Q: The target is the UPF0102 protein C5Q96_03045 from Mogibacterium, whose residues appear here without a prefix: MKYNKIIGSLGEKMAADILEQQGYEVIARNYTCKLGEIDIIAMDTRENVLSFIEVKTRTSDKYGYPAEAISTNKIRHIKNVAGHFLRKHADFSDYNARFDVVEIECKVSKNCF

The starting antibody Fv, numbered sequentially along its heavy (H:) and light (L:) chains, is: VH: QVQLVQSGAEVKKPGSSVKVSCKASGYLKTASLISWVRQAPGQGLEWIGGIFLLRGTTNYNAKFQGRVTITVDKSTTTAYMELSSLRSEDTAVYFCARSPGVNGNLDLEVWGQGTTVTVSS VL: DIQMTQSPSSLSASVGDRVTITCKASQSVDYDLAWYQQKPGKAPKFLIYAASYRASGVPDRFSGSGSGTDFTLTISSLQPEDFATYFCQQTDEPPYTFGQGTKLEIK

Predicted starting complex, target first:
């Protein structure tokens, strides 16, 4: 339980850092209201796009697995929380909303030399 | 991390105007809200209004009945609050504060040091 | 406008005591409630967001609870540095109004 939270938190911090290096402005991490939470909310300042982001982290030896689909319930949850954010943040009325996944994978390559 | 540095203390006569500045030192997210909050001597906190930096959308407390104007200069990352038709009851410390914090809610995470405005004849 | 009413307006307590401060909104603000601590001559310090979550660096002895119209700030074991004035603020809709404040004094 504790180490799963630590791994998740490291992945979310890494995702935020990567997004900022790719020209996003990270607006919120772990945005929380009564409807749930969103891992990262970030603005693409070049395209006027507001991205609501789920972060997935993997620490498996396995390689090449496709990203897991997000469940219908999770999608509805994320969209409800995004609606709460948009109602409160008046400046984003003209932005296109996008719902993204950032996937972070770490693997060990054994016996490489 | 961002710091908010406000302009210095002001002494004003009734009927005049005051313009207080709030300069962001460090990185100020374009999706920020800058709020102005005042505190009269021995009194509580009163939210005056705020400006969202991205598009300049403003919200004002109706109590100030059009006497307040909040603006931002993005090139200097400086917000301004101008309060006109000053009265003695406008004597207060005026704070600026920034939202959102890392959580994304509109709570006032970072505060300026305050600017004392004294209105006296 | 949403009115925020705090009680008590002042409170005397000793180091080690458990204290509770309440905040009541004139209409539901769901969980959009923040708490601040202010010491004399200083700007307010952000303590609690979303009714119950501690801001970064805030000690575990501070906890918030409630939703809708009734909210509580609890300090489980007072320390000397906790004697200050505490404010709630609703962040549901503008104007983002504050409670009147609760002054916590050493007994």
């Amino acid at each position: 339980m504790k180490y799963n939270k630590i791994i998740g938190s490291l992945g979310e911090k890494m995702a935020a850092d990567i997004l900022e290096q790719q020209g996003y402005e990270v607006i919120a991490r772990n945005y929380t209201c009564k409807l749930g939470e969103i891992d990262i909310i970030a603005m693409d300042t070049r395209e006027n796009v507001l991205s609501f982001i789920e972060v997935k982290t993997r620490t498996s030896d396995k390689y090449g697995y496709p990203a897991e689909a997000i469940s219908t319930n999770k999608i509805r949850h994320i969209k409800n929380v995004a609606g709460h954010f948009l109602r409160k943040h008046a400046d984003f009325s003209d932005y296109n909303a996008r719902f993204d996944v950032v996937e972070i994978e770490c693997k060990v390559s054994k016996n490489c030399f | 991390q961002v710091q908010l540095v406000q302009s210095g203390a002001e002494v004003k006569k009734p009927g005049s105007s005051v313009k207080v500045s709030c300069k962001a030192s460090g990185y100020l997210k374009t999706a920020s809200l800058i709020s102005w909050v005042r505190q009269a001597p021995g009194q509580g906190l009163e939210w005056i209004g705020g400006i969202f930096l991205l598009r300049g959308t403003t919200n004002y407390n109706a109590k100030f009945q059009g006497r307040v104007t909040i603006t931002v200069d993005k090139s200097t990352t400086t917000a301004y609050m101008e309060l006109s038709s000053l009265r003695s009851e406008d004597t207060a410390v005026y704070f600026c504060a920034r939202s959102p914090g890392v959580n994304g809610n509109l709570d006032l995470e970072v505060w300026g040091q305050g600017t004392t405005v004294t209105v006296s004849s | 406008d949403i009115q925020m009413t705090q009680s008590p307006s002042s409170l005397s307590a000793s180091v080690g005591d458990r204290v509770t401060i309440t905040c009541k909104a004139s209409q539901s603000v769901d969980y959009d409630l923040a708490w601040y601590q202010q010491k004399p001559g200083k700007a307010p310090k952000f303590l609690i967001y979303a009714a119950s979550y501690r801001a970064s660096g805030v000690p575990d002895r501070f906890s918030g609870s409630g939703s809708g119209t009734d909210f509580t700030l609890t300090i489980s074991s007072l320390q000397p540095e906790d004697f200050a004035t505490y404010f709630c603020q609703q962040t549901d809709e503008p104007p983002y109004t504050f409670g009147q404040g609760t002054k916590l004094e050493i007994k």

A: Every structure and binding outcome here is a prediction from a modeled interface, not a measurement.

Q: What happens with H:Y27A+H:R55F?

A: H:Y27 in CDR-H1 hydrogen-bonds to E25, while H:R55 in CDR-H2 hydrogen-bonds to D91 and rests against D91 and Y95. The variant ranks far worse than the starting design, which stays as the working design. No reliable bound arrangement emerges. Neither new side chain can form hydrogen bonds, a plausible cost, but their effects cannot be separated.

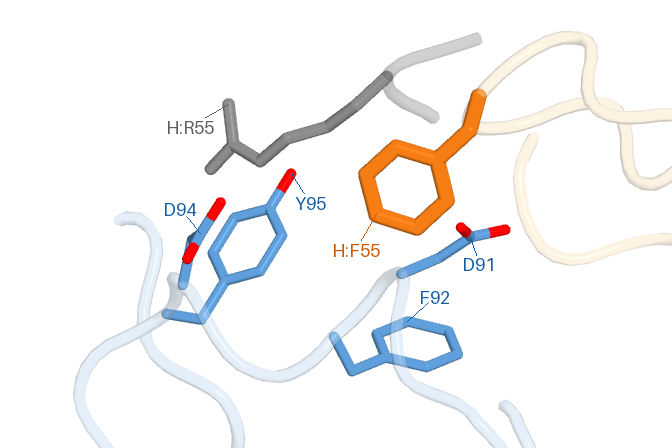
H:R55F is shown near D91, F92, D94 and Y95, with the old side chain gray, the new one orange and target residues blue. Here and below, any dashes link polar atoms that lie close in one sampled model; the text goes by what most predictions agree on, which may be fewer bonds.

Q: How about H:L106Y, in CDR-H3?

A: The leucine lies against K88 and H89. Tyrosine is predicted to boost binding greatly, and this variant becomes the working design. The binder shifts, placing the ring against V26 and R29 on a target strand. H:K29 gains a salt bridge to E20, H:V102 meets I27, and H:F52 trades H89 and A90 for F92, while H:L54 loses a backbone hydrogen bond to D91. The benefit probably reflects this wider rearrangement as well as the ring's broad packing surface.

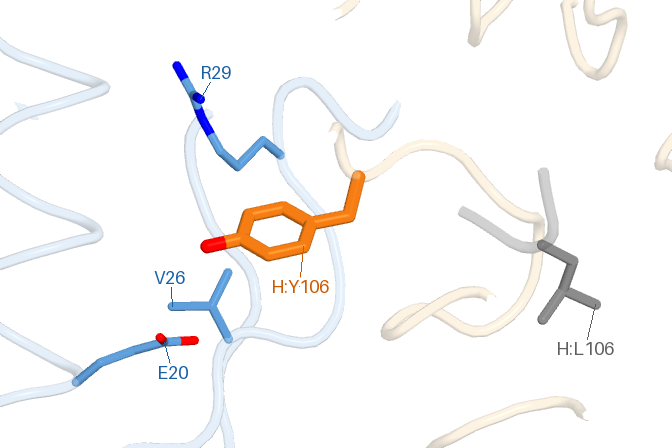
H:L106Y is shown with E20, V26 and R29, the old binder laid onto the new pose.

Q: What does H:K29L+H:T30H do in CDR-H1?

A: H:K29 pairs with E20, touches E25 and hydrogen-bonds to the V26 backbone; H:T30 contacts and hydrogen-bonds to E25. The variant scores below the working design. Histidine preserves the E25 interactions, whereas leucine keeps only its contact with E25, and H:L54 loses touch with D91. Losing lysine's charged tip is the likeliest cause.

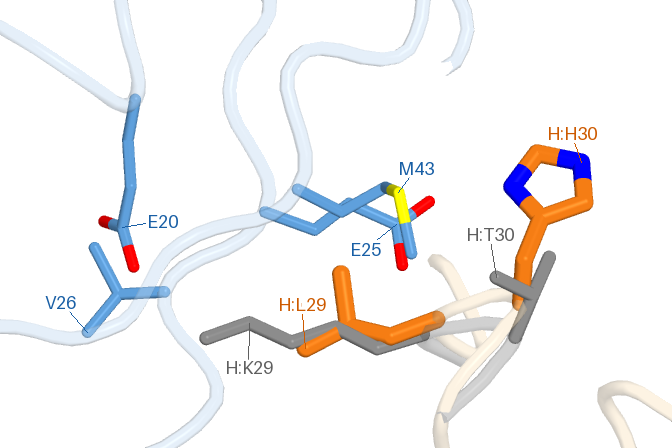
H:K29L+H:T30H is shown beside E20, E25, V26 and M43.

Q: And H:K29Y+H:R55I?

A: H:K29 has those same links to E20, E25 and V26, and H:R55 now touches D91 and forms a salt bridge with D94. This pair comes out far behind in the prediction, with no dependable placement on the target. Removing two positive charges that face acidic residues may weaken both loops' hold at once.

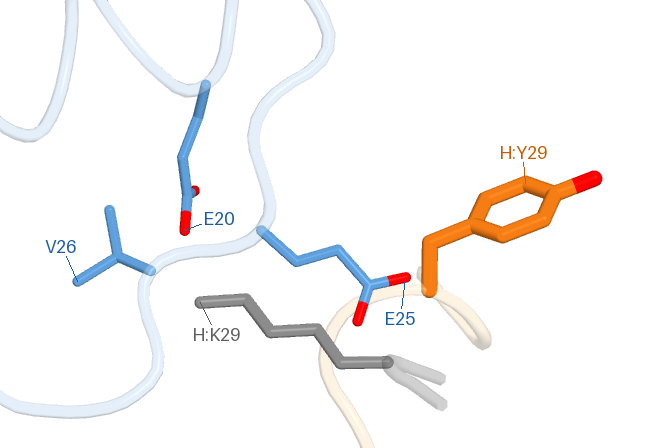
H:K29Y is shown with E20, E25 and V26, the variant laid onto the earlier design's pose.

Q: On the light chain, what comes of L:D30E?

A: This CDR-L1 aspartate sits against C33 and hydrogen-bonds to the K34 backbone. Glutamate ranks worse. It only grazes C33, K34 and H84, and the hydrogen bond is gone. Since the charge is unchanged, the extra methylene probably carries the carboxylate past its backbone partner.

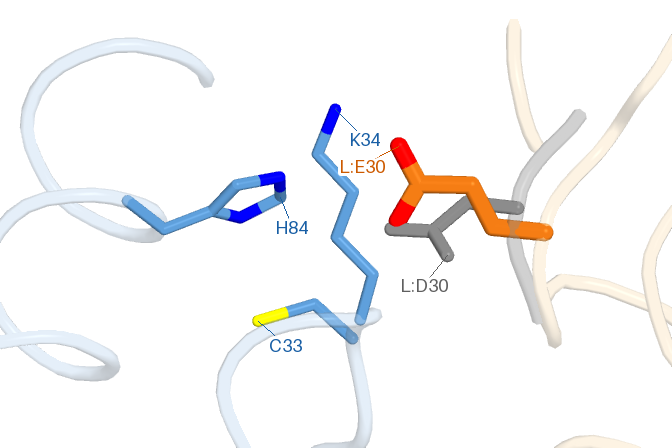
L:D30E is shown near C33, K34 and H84.

Q: How does H:V102Q+H:N105Y fare?

A: In CDR-H3, H:V102 nestles among I27, F85 and H89, and H:N105 touches A28. The variant ranks about level with the working design and is not kept. Glutamine only brushes V26, A28 and R29, but the new tyrosine meets I27, H89 and F92. H:Y106 also reaches H89, while H:T30 packs less against E25. The new ring may compensate by covering much of the patch that valine vacates.

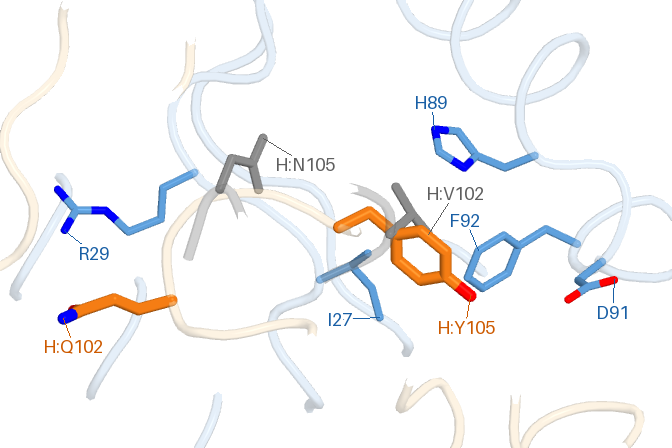
H:V102Q+H:N105Y is shown with I27, R29, H89, D91 and F92, the old binder laid onto the new pose.

Q: What about H:L28F+H:L108N?

A: Neither leucine, one in CDR-H1 and one in CDR-H3, has a steady target contact. The variant scores above the working design and replaces it. The new residues make no lasting contact either, but H:T30 gains M43, H:N105 gains Y31 and H:Y106 gains A28. Meanwhile, the hydrogen bonds from H:Y27 to E25 and H:K29 to V26 disappear, as does H:T30's packing against E25. An indirect effect on loop shape is possible, though the contacts do not clearly explain the gain or credit either mutation.

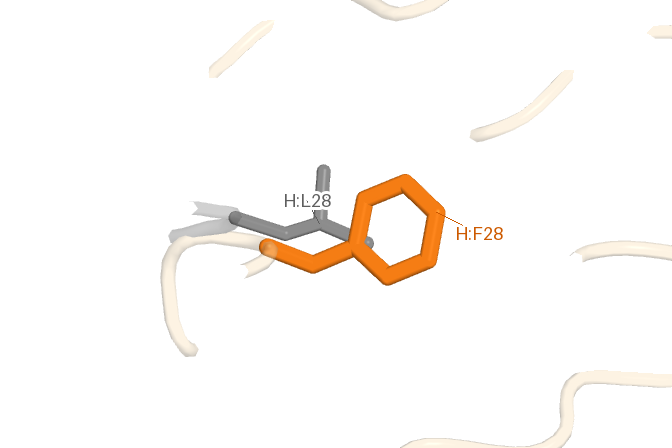
H:L28F is shown, with no target residue close enough to draw.

Q: From there, what does H:K29E+H:N105D do?

A: H:K29 still pairs with E20 and touches E25. H:N105 leans on Y31 and shares a backbone hydrogen bond with R29. The mutations are predicted to diminish binding sharply, and no trustworthy complex results. Glutamate facing E20 and E25 would plausibly be repelled, though the new aspartate may contribute too.

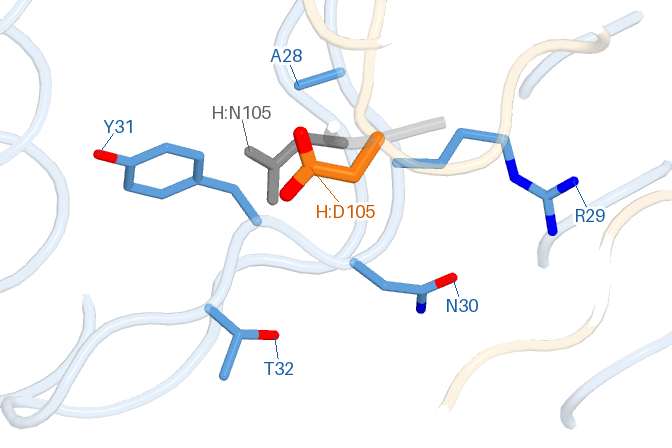
H:N105D is shown with A28, R29, N30, Y31 and T32, the variant laid onto the earlier design's pose.

Q: What is the result of H:Y106L+L:D30E?

A: H:Y106 lies against A28 and R29, and L:D30 engages C33 and the K34 backbone. The combination comes out behind in the prediction. Leucine contacts the strand from V26 through R29 and glutamate hydrogen-bonds to H84, but H:D107 loses its salt bridge to R29. The new contacts apparently fail to replace the lost polar ones. L:D30E alone is unfavorable in the earlier design, so leucine cannot be assigned all the blame.

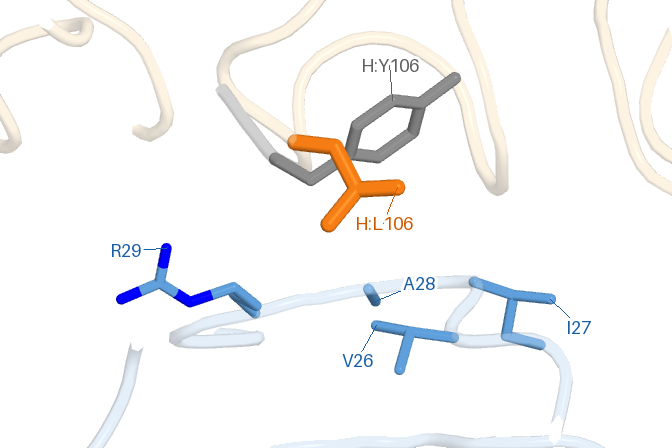
H:Y106L is shown along V26, I27, A28 and R29.

Q: And L:D30T+L:Y49D?

A: L:D30 holds C33 and K34 as before, while the framework residue L:Y49 hydrogen-bonds to N30. This variant scores far below the working design, and its position on the target is uncertain. Threonine removes a carboxylate, and aspartate lacks tyrosine's reach, so both hydrogen bonds may be at risk.

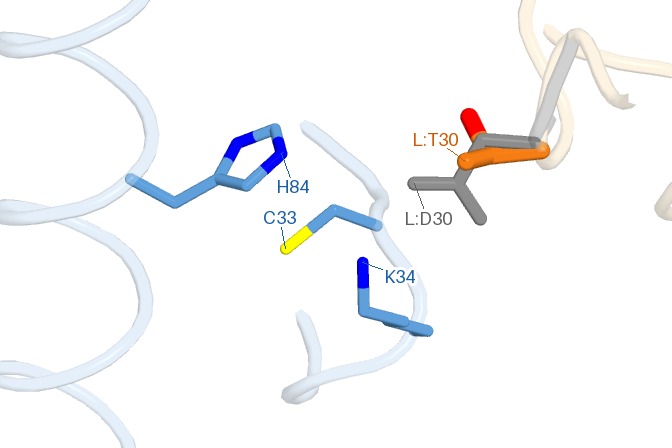
L:D30T is shown with C33, K34 and H84, the variant laid onto the earlier design's pose.

Q: What happens with L:Y31T+L:Y53L?

A: L:Y31 in CDR-L1 covers T32 and C33. L:Y53 in CDR-L2 rests on N30 and hydrogen-bonds to E37. The variant ranks far worse, without a convincing bound structure. The smaller side chains probably cannot replace the rings' surface, and leucine has no hydroxyl to offer E37.

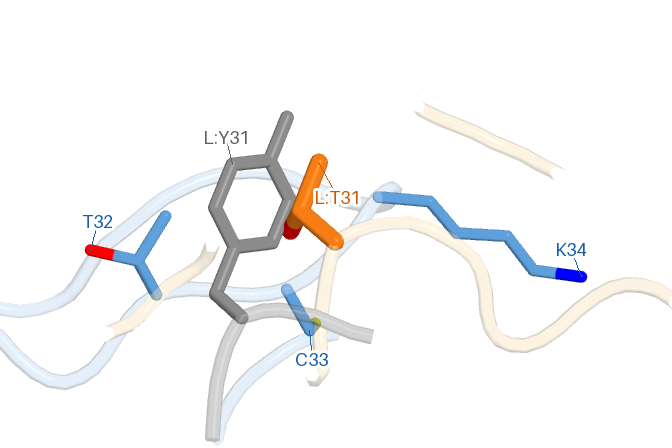
L:Y31T is shown beside T32, C33 and K34.

Q: How does H:F52N+H:D107N compare?

A: H:F52 in CDR-H2 presses against D91 and F92, and H:D107 in CDR-H3 forms a salt bridge with R29. The pair comes out far behind in the prediction, leaving no reliable contacts to inspect. Lost aromatic packing, a lost charge pair or both could be responsible.

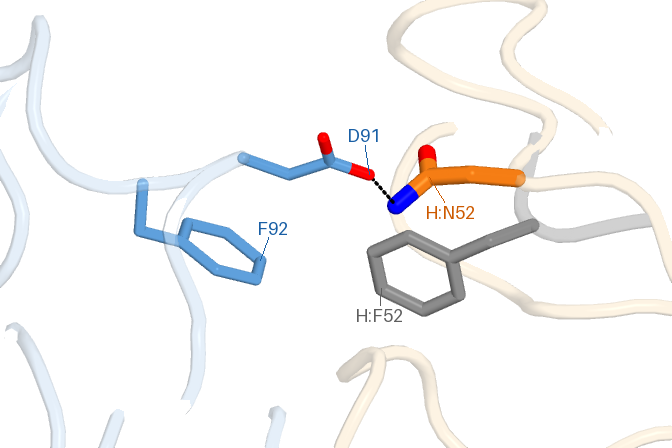
H:F52N is shown next to D91 and F92.

Q: What about L:D32L?

A: This CDR-L1 aspartate forms a salt bridge with K88 on a target helix. Leucine is predicted to diminish binding. It scarcely reaches K88, and because it is roughly aspartate's shape but nonpolar, the result suggests that the charge is what matters here.

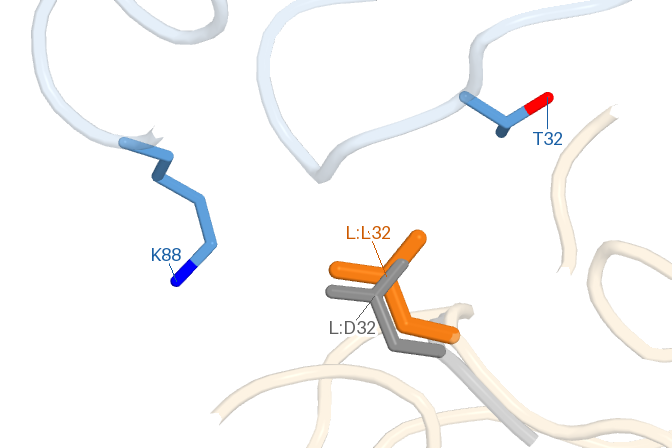
L:D32L is shown with T32 and K88.

Q: Where does H:V102Y+L:Y49W land?

A: H:V102 now shares a backbone hydrogen bond with I27 and sits among F85, H89 and F92; L:Y49 hydrogen-bonds to N30. The variant scores below the working design. Tyrosine keeps valine's three packing partners and tryptophan touches N30, but both hydrogen bonds vanish. Although H:A31 gains I27, H:F52 loses D91 and F92, and H:N105 loses its backbone bond to R29. The added bulk may push the loops out of alignment.

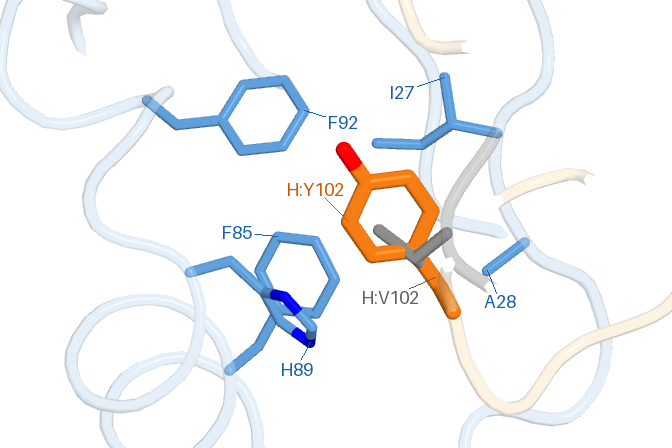
H:V102Y is shown among I27, A28, F85, H89 and F92.

Q: What does H:K29S+H:T30H do?

A: H:K29 pairs with E20 and touches E25, while H:T30 hydrogen-bonds to E25 and contacts M43. The variant ranks worse. Serine retains only the E25 contact, and histidine keeps the hydrogen bonds but packs against E25 instead of M43. H:V102 also loses its bond to I27, and H:N105 its contact with Y31. The missing salt bridge is again a likely cause, though histidine is present in both this variant and the H:K29L one and could share the blame.

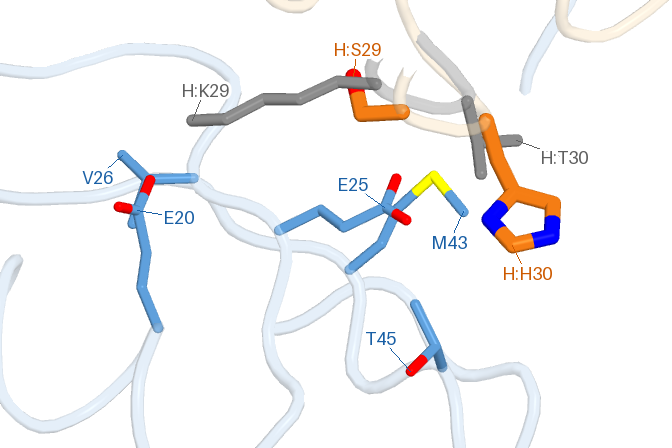
H:K29S+H:T30H is shown with E20, E25, V26, M43 and T45.

Q: And H:V102L?

A: Valine bonds to I27 through its backbone and contacts F85, H89 and F92. Leucine scores about the same, so the working design keeps valine. The backbone bond and the F85 and H89 contacts survive, while F92 drops away. This patch seems to tolerate a slightly larger aliphatic side chain without rewarding it.

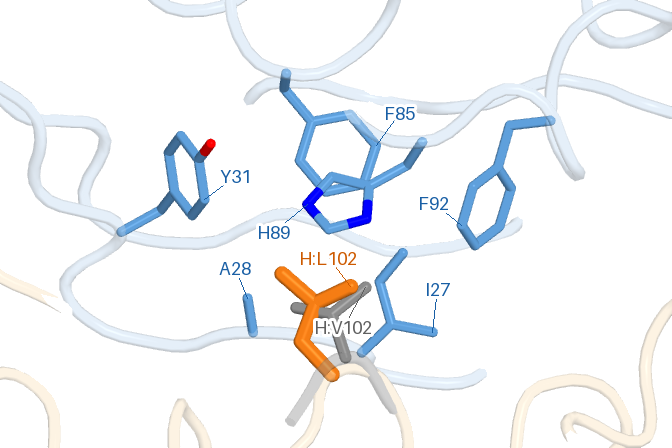
H:V102L is shown with I27, A28, Y31, F85, H89 and F92.

Q: What comes of L:Y53T?

A: The tyrosine lies against N30 and hydrogen-bonds to E37. Threonine comes out behind in the prediction. It only skims N30, and its hydroxyl is presumably too close to the backbone to reach E37. L:Y49 also loses its bond to N30, H:N105 loses Y31 and H:Y106 loses A28, suggesting that the ring helps seat its neighbors.

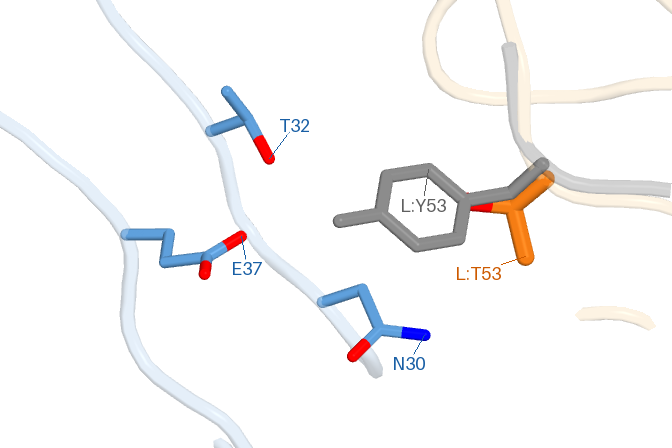
L:Y53T is shown near N30, T32 and E37.

Q: Which design is best overall?

A: It carries H:L28F+H:L106Y+H:L108N and ranks far better than the start, with moderate confidence in its predicted interface. Its sequence is: VH: QVQLVQSGAEVKKPGSSVKVSCKASGYFKTASLISWVRQAPGQGLEWIGGIFLLRGTTNYNAKFQGRVTITVDKSTTTAYMELSSLRSEDTAVYFCARSPGVNGNYDNEVWGQGTTVTVSS VL: DIQMTQSPSSLSASVGDRVTITCKASQSVDYDLAWYQQKPGKAPKFLIYAASYRASGVPDRFSGSGSGTDFTLTISSLQPEDFATYFCQQTDEPPYTFGQGTKLEIK

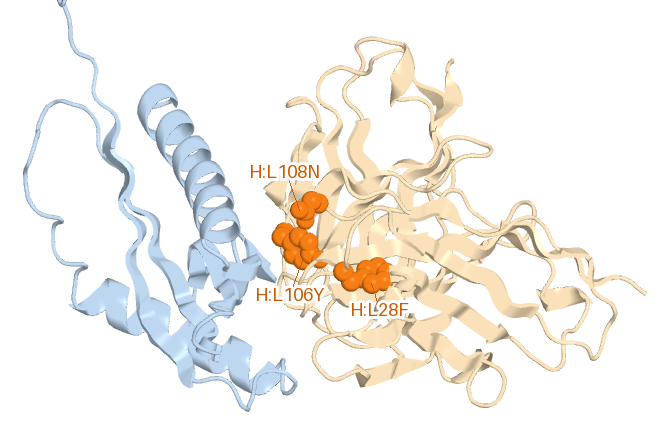
The whole final complex is shown with the target pale blue, the binder pale orange and side chains that differ from the start as orange spheres.

Q: What does this target want from a binder?

A: The predictions favor CDR-H3 lying along the I27 to R29 strand, with backbone hydrogen bonds from H:V102 and H:N105 and an aromatic side chain at H:Y106. Valine or leucine suits H:102, facing F85 and H89. H:F28 and H:N108 are favored as a pair, apparently indirectly. On the light chain, single mutations support a short acid at L:D30 for the K34 backbone, a negative charge at L:D32 for K88, and a long, hydroxyl-bearing ring at L:Y53 for N30 and E37.

Paired mutations give less direct support for keeping H:K29 opposite E20, H:R55 opposite D94 and H:D107 opposite R29, along with the rings of H:F52, L:Y31 and L:Y49. The predictions argue against removing or reversing those charges, lengthening L:D30, shrinking the contacting aromatics, or enlarging H:V102 and L:Y49 together.